Side-chain swaps in a nanobody against a bacterial ABC-type transport protein

A loop glycine, its backbone unshielded by any side chain, was the most distinctive residue of the site. It lay beside an arginine and just ahead of a helix in the target, an ABC-type amino acid transport/signal transduction system protein from Pseudomonadota. All structures and outcomes here were computed, and none was measured in an assay.

Target sequence: MISSLGKNAEREKVIDFSRAYAPFFLGVFGPKGAELKDAAALSGKSIGVTRGAVEDMVLTSVAPQAAQIKRYEDNNTTLSAYLSGQVQYVATGNLVVAAISRQNADKAPVPSFMLKDSPCFIGLKKNEPALKAKVDTLIEQGIKDGTLNGLSEKWLKAPLPASLGA

Starting nanobody: EVQLVESGGGLVQPGRSLTLSCAASGFTIIGYTLGWYRQAPGKQRELVAAILDRFTRYADSVKGRFTISRDNAKNSIYLQMNSLRPEDTALYYCALLRDGKNIFRSSDYAYWGQGTQVTVSS

Numbering is sequential along each chain, not by an antibody scheme. In the starting model, the binder's CDR3 residues N102, I103 and F104 gathered around that glycine, target G52, while CDR2 met the helix. Each trial made swaps in the working design, the best nanobody up to that point.

Trial 1 made F27->M/D99->N/N102->G/F104->Y, and predicted binding was greatly reduced. Binder D99 had formed a salt bridge with target R11, N102 had hydrogen-bonded to the backbone of target R51, and F104 had rested on R51 and G52. F27 in CDR1 had no lasting contact. The variant could not be placed reliably, and no single swap could be blamed.

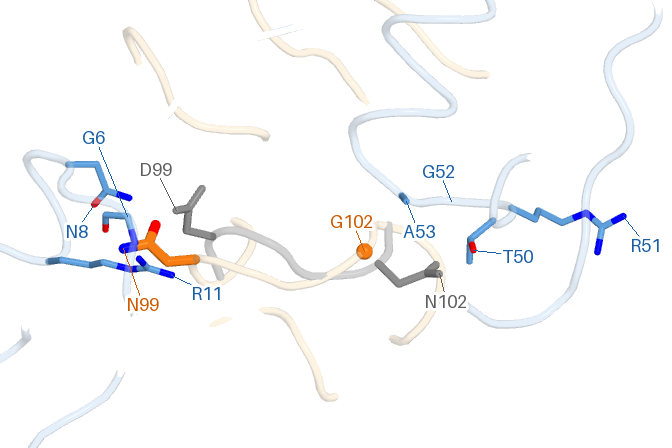
D99->N/N102->G on the earlier pose near target R11, R51 and G52, with old side chains gray, new ones orange and target residues blue. These views use one predicted model apiece and draw its polar contacts as dashes; the discussion ignores those that don't recur across predictions.

Trial 2, G26->A/D99->Q/N102->Q/F104->S, was computed to be strongly unfavorable. G26 in CDR1 had only grazed target K13, and no dependable pose emerged. The same three CDR3 positions had changed again, suggesting that at least one was sensitive.

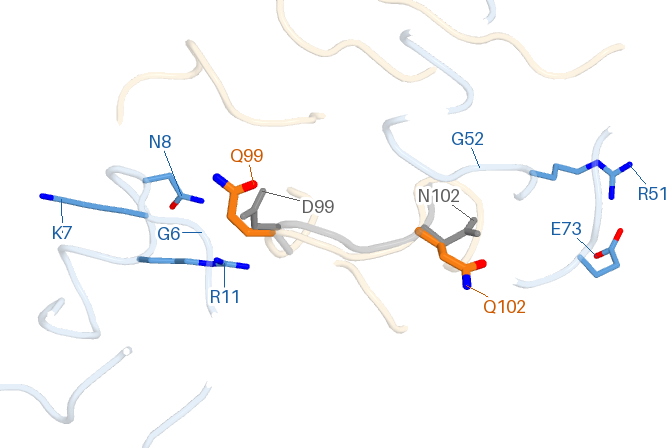
N102->Q/D99->Q on the earlier pose near target R11, R51 and G52.

In trial 3, G26->Q/Y32->N/F55->L/I103->F was predicted to destabilize the complex severely. Binder Y32 had touched target N8, F55 had covered target M57, V58 and S61, and I103 had fitted against target G52 and M57. A ring at 103 may have been too bulky, but the uncertain pose and accompanying swaps left that unresolved.

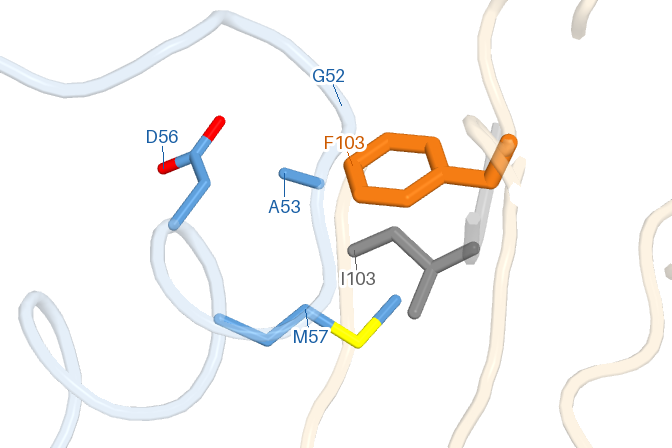
I103->F beside target G52, A53, D56 and M57.

Trial 4 introduced Y111->D, and the variant was predicted to bind more weakly. This CDR3 tyrosine had only brushed target E10. An aspartate might have repelled that glutamate, though there was no trustworthy pose to show it.

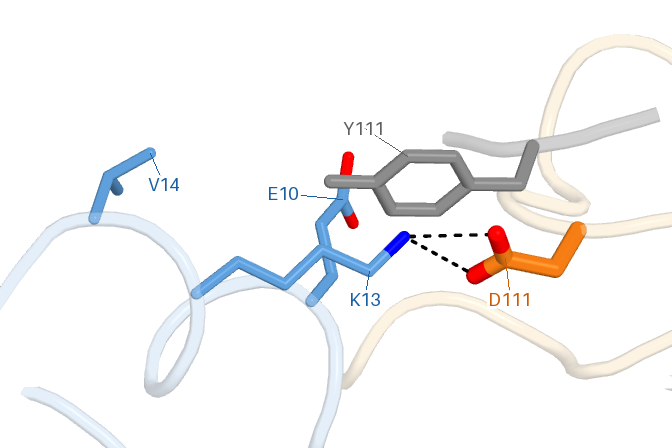
Y111->D near target E10, K13 and V14.

With Y32->K in trial 5, predicted binding was greatly improved. The CDR1 tyrosine had leaned on target N8, whereas lysine formed a salt bridge with target E10, apparently outweighing the nearby positive charge of R11. Binder L52 and R57 also gained contact with target M57 and T60, respectively. K32 entered the working design.

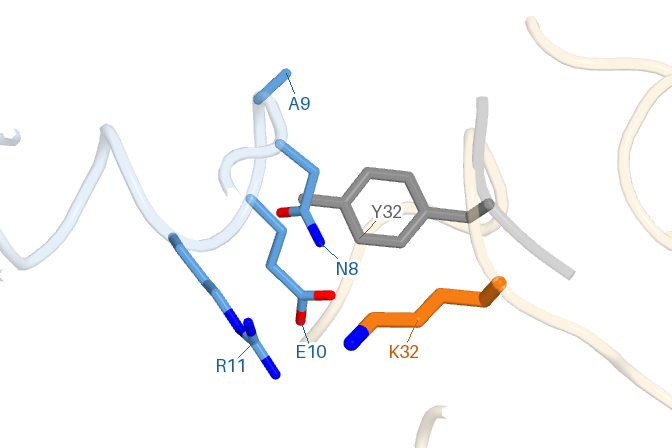
Y32->K beside target N8, E10 and R11.

Trial 6, A50->V/T56->I/R57->Y/D99->K, was far inferior by the score. In CDR2, A50 had skimmed target M57, T56 had made a backbone hydrogen bond to target S61, and R57 had paired with target D56. The swaps removed that salt bridge and reversed the charge facing target R11. Either could have hurt, but the variant's placement was uncertain.

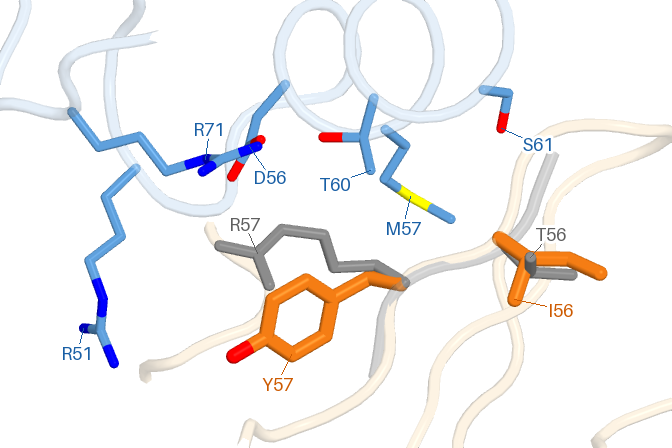
R57->Y/T56->I on the earlier pose near target D56, T60, S61 and R71.

Trial 7 made G100->Y, and predicted binding was reduced. The CDR3 glycine had no persistent contact, while tyrosine reached target F24, L26, V54 and S118 and hydrogen-bonded to K116 and S118. However, the pose shifted: binder R57 lost its packing against target D56 and T60, and binder L52 traded target M57 for K116. The disturbance may have cost more than the ring gained.

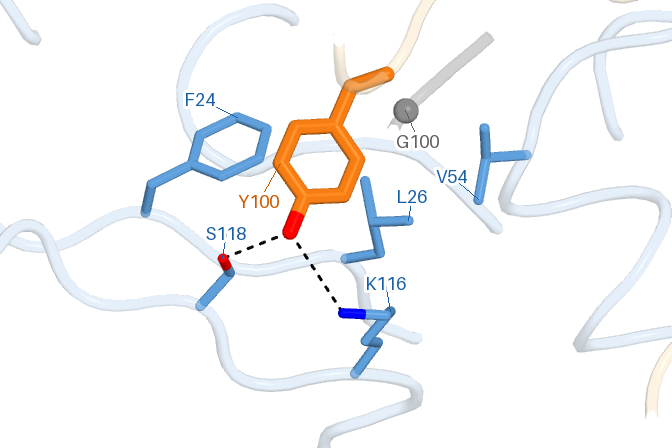
G100->Y among target F24, L26, V54, K116 and S118.

In trial 8, G26->L/K32->Y/R54->L/F55->V left predicted binding essentially unchanged. Binder positions 26 and 54 stayed off the target, V55 met the helix, and position 32 lost its salt bridge. In a shifted pose, binder D99 paired with target K116 and binder R57 hydrogen-bonded to target T60, perhaps compensating. None of these swaps was kept.

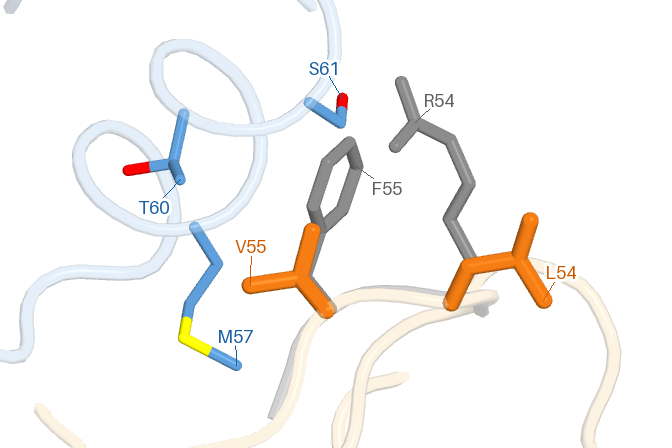
F55->V/R54->L near target M57, T60 and S61, with the old binder laid onto the new pose.

Trial 9 took F55->V alone, which was about neutral by the score. In a different pose, valine still touched target M57 and S61 but reached T60 instead of V58. The helix seemed to accept either hydrophobic side chain, and the working design retained F55.

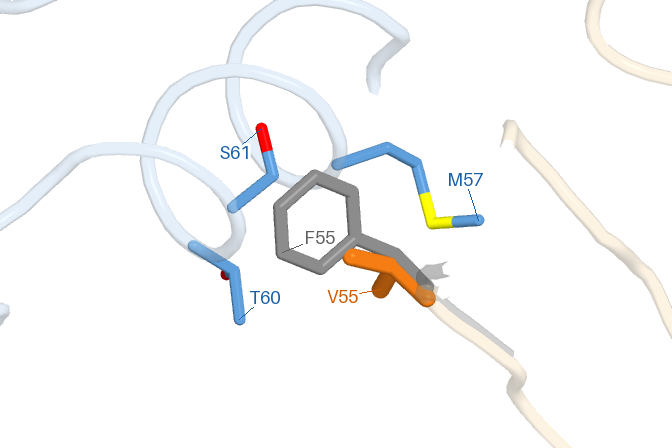
F55->V near target M57, T60 and S61, with the old binder laid onto the new pose.

Trial 10, G100->Y/K101->G/I103->L/F104->L, was predicted to stabilize the complex. Binder Y100 lay against target F24, G101 lightly met target V54, and both leucines preserved their predecessors' contacts around target G52. Since the tyrosine alone had been unfavorable, its neighbors evidently mattered. A flexible glycine may have helped seat the ring, although no variant isolated that effect. All four swaps were carried forward.

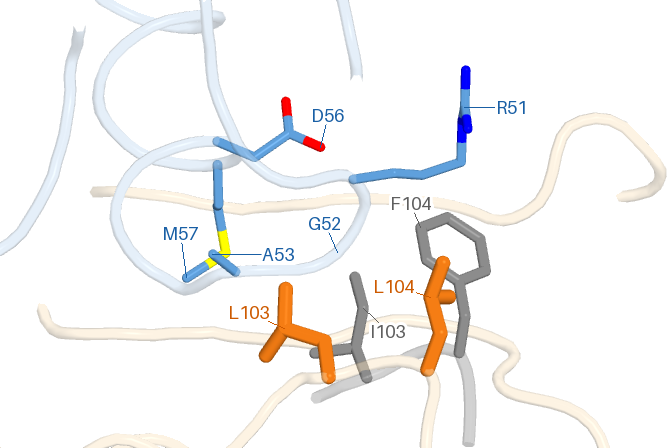
I103->L/F104->L beside target R51, G52 and M57.

In trial 11, N102->T sharply reduced predicted binding. Asparagine had bonded to the backbone of target R51 and nestled against G52. The branched threonine touched target A53 instead, the pose moved, and binder L104 lost contact with R51.

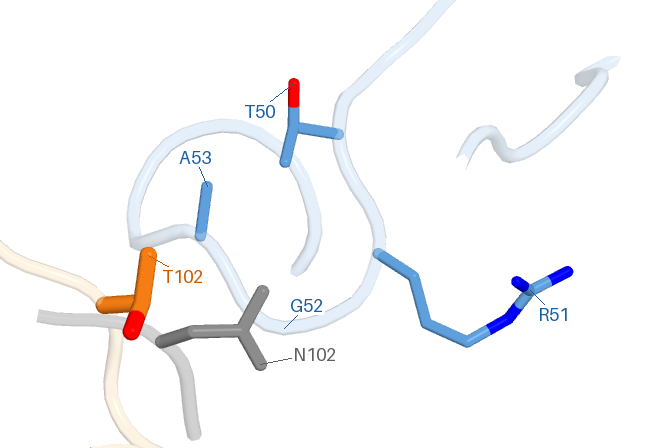
N102->T beside target T50, R51, G52 and A53.

Trial 12 tested N102->R, which was computed to be highly unfavorable. Arginine kept a hydrogen bond to the target R51 backbone and added one to that of E73. Yet it lay against target T50 and A53 rather than G52, and binder L104 again left R51. Hydrogen bonding alone was apparently not enough.

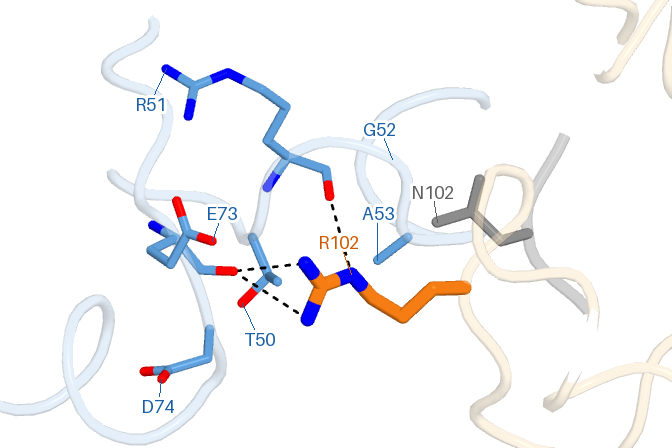
N102->R near target T50, R51, A53 and E73.

With N102->S in trial 13, the nanobody was predicted to bind much more weakly. Serine bonded to the backbone of target G52 in a shifted pose, and binder L104 once more lost target R51. Together, these swaps suggested that asparagine had the length and shape to bond to R51 while lying snugly on G52.

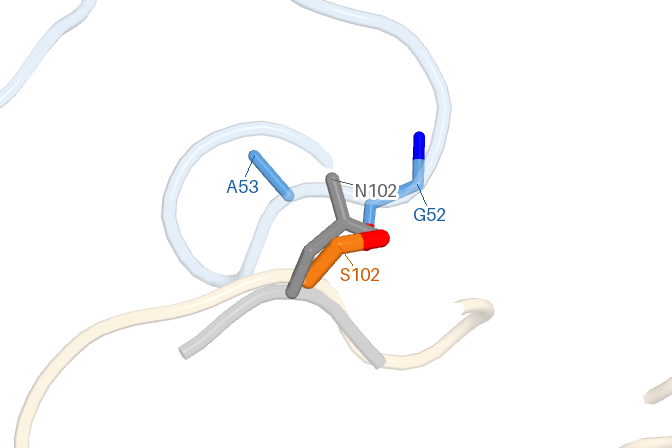
N102->S near target G52 and A53, with the old binder laid onto the new pose.

Trial 14, D99->G, was superior by the score. By then the aspartate had only a glancing contact with target G6 and R11, and glycine made no steady one. Elsewhere, binder D53 gained a salt bridge with target K116, and binder Y100 reached target L26, perhaps because CDR3 could settle more freely. Binder L104 lost target R51 here too, so that loss alone was unlikely to explain the results at 102. G99 joined the working design.

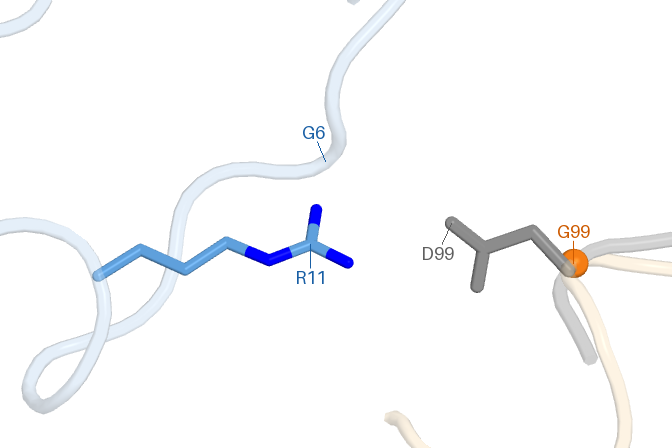
D99->G near target G6 and R11.

Trial 15 made L52->Q, which was predicted to destabilize the complex. Both side chains at this CDR2 position touched target K116, but with glutamine, binder Y100 lost target L26. Leucine may have better suited the lysine's hydrocarbon stem and the nonpolar patch nearby.

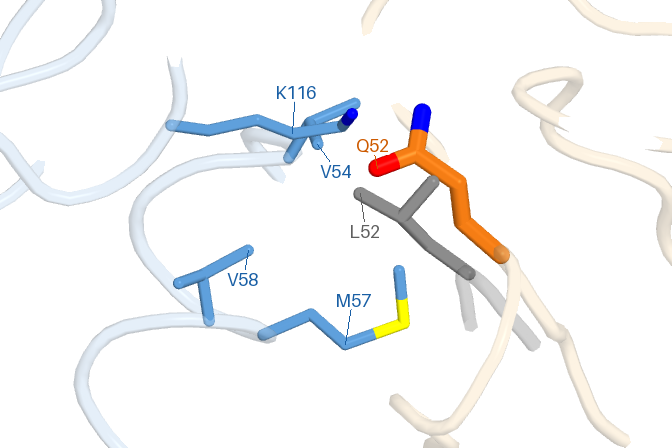
L52->Q among target V54, M57, V58 and K116.

In trial 16, L104->E was inferior by the score. Glutamate kept leucine's contact with target G52, while binder R57 came near the like-charged target R71. The contacts did not clearly explain the decline, but an acid near target R51 brought no net benefit.

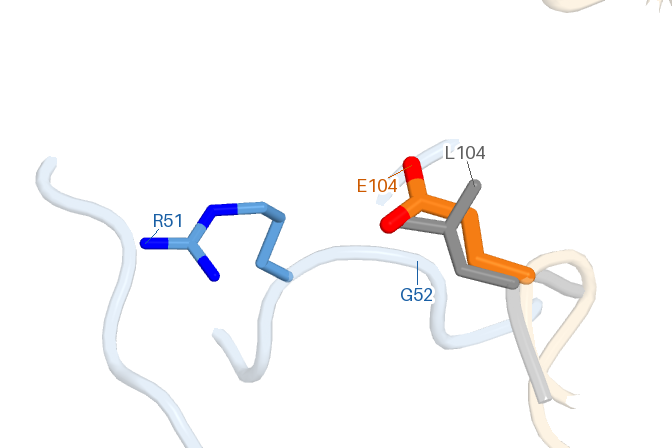
L104->E beside target R51 and G52.

The best design overall came from trial 14. It carried Y32->K/D99->G/G100->Y/K101->G/I103->L/F104->L, had a confidently modelled interface, and was predicted to bind far more tightly than the start.

Final nanobody: EVQLVESGGGLVQPGRSLTLSCAASGFTIIGKTLGWYRQAPGKQRELVAAILDRFTRYADSVKGRFTISRDNAKNSIYLQMNSLRPEDTALYYCALLRGYGNLLRSSDYAYWGQGTQVTVSS

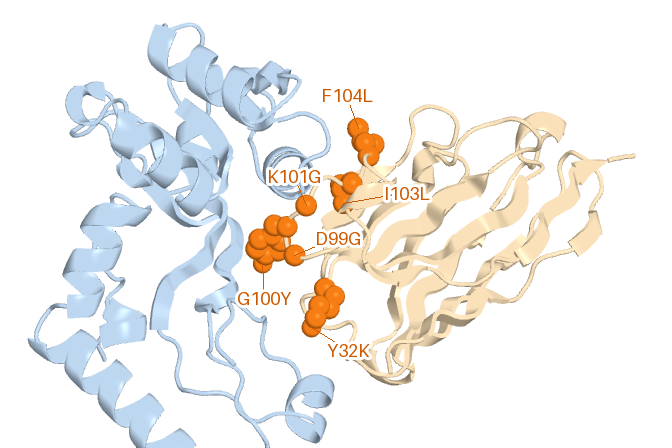
The final complex, with the target pale blue, the binder pale orange and side chains that differ from the start as orange spheres.

Against this target, the predictions favored a CDR3 that gripped exposed backbone, with binder G101, N102, L103 and R105 hydrogen-bonding to target V54, R51, G52 and E73, respectively. They preferred asparagine at 102, followed by nonpolar side chains at 103 and 104. Tyrosine at 100 covered target F24, L26, V54 and K116, and fared best in the loop that flanked it with glycines.

In CDR2, they favored leucine at 52 and aspartate at 53 against target K116, phenylalanine or valine at 55 on the helix, and arginine at 57 opposite target D56, although 53 and 57 were never tested alone. Lysine at 32 gave a large predicted gain near target E10, even though its salt bridge was not among the final contacts. The changes to avoid were threonine, serine or arginine at 102, glutamine at 52, an acid at 104 or 111, and tyrosine at 100 in an otherwise unchanged loop.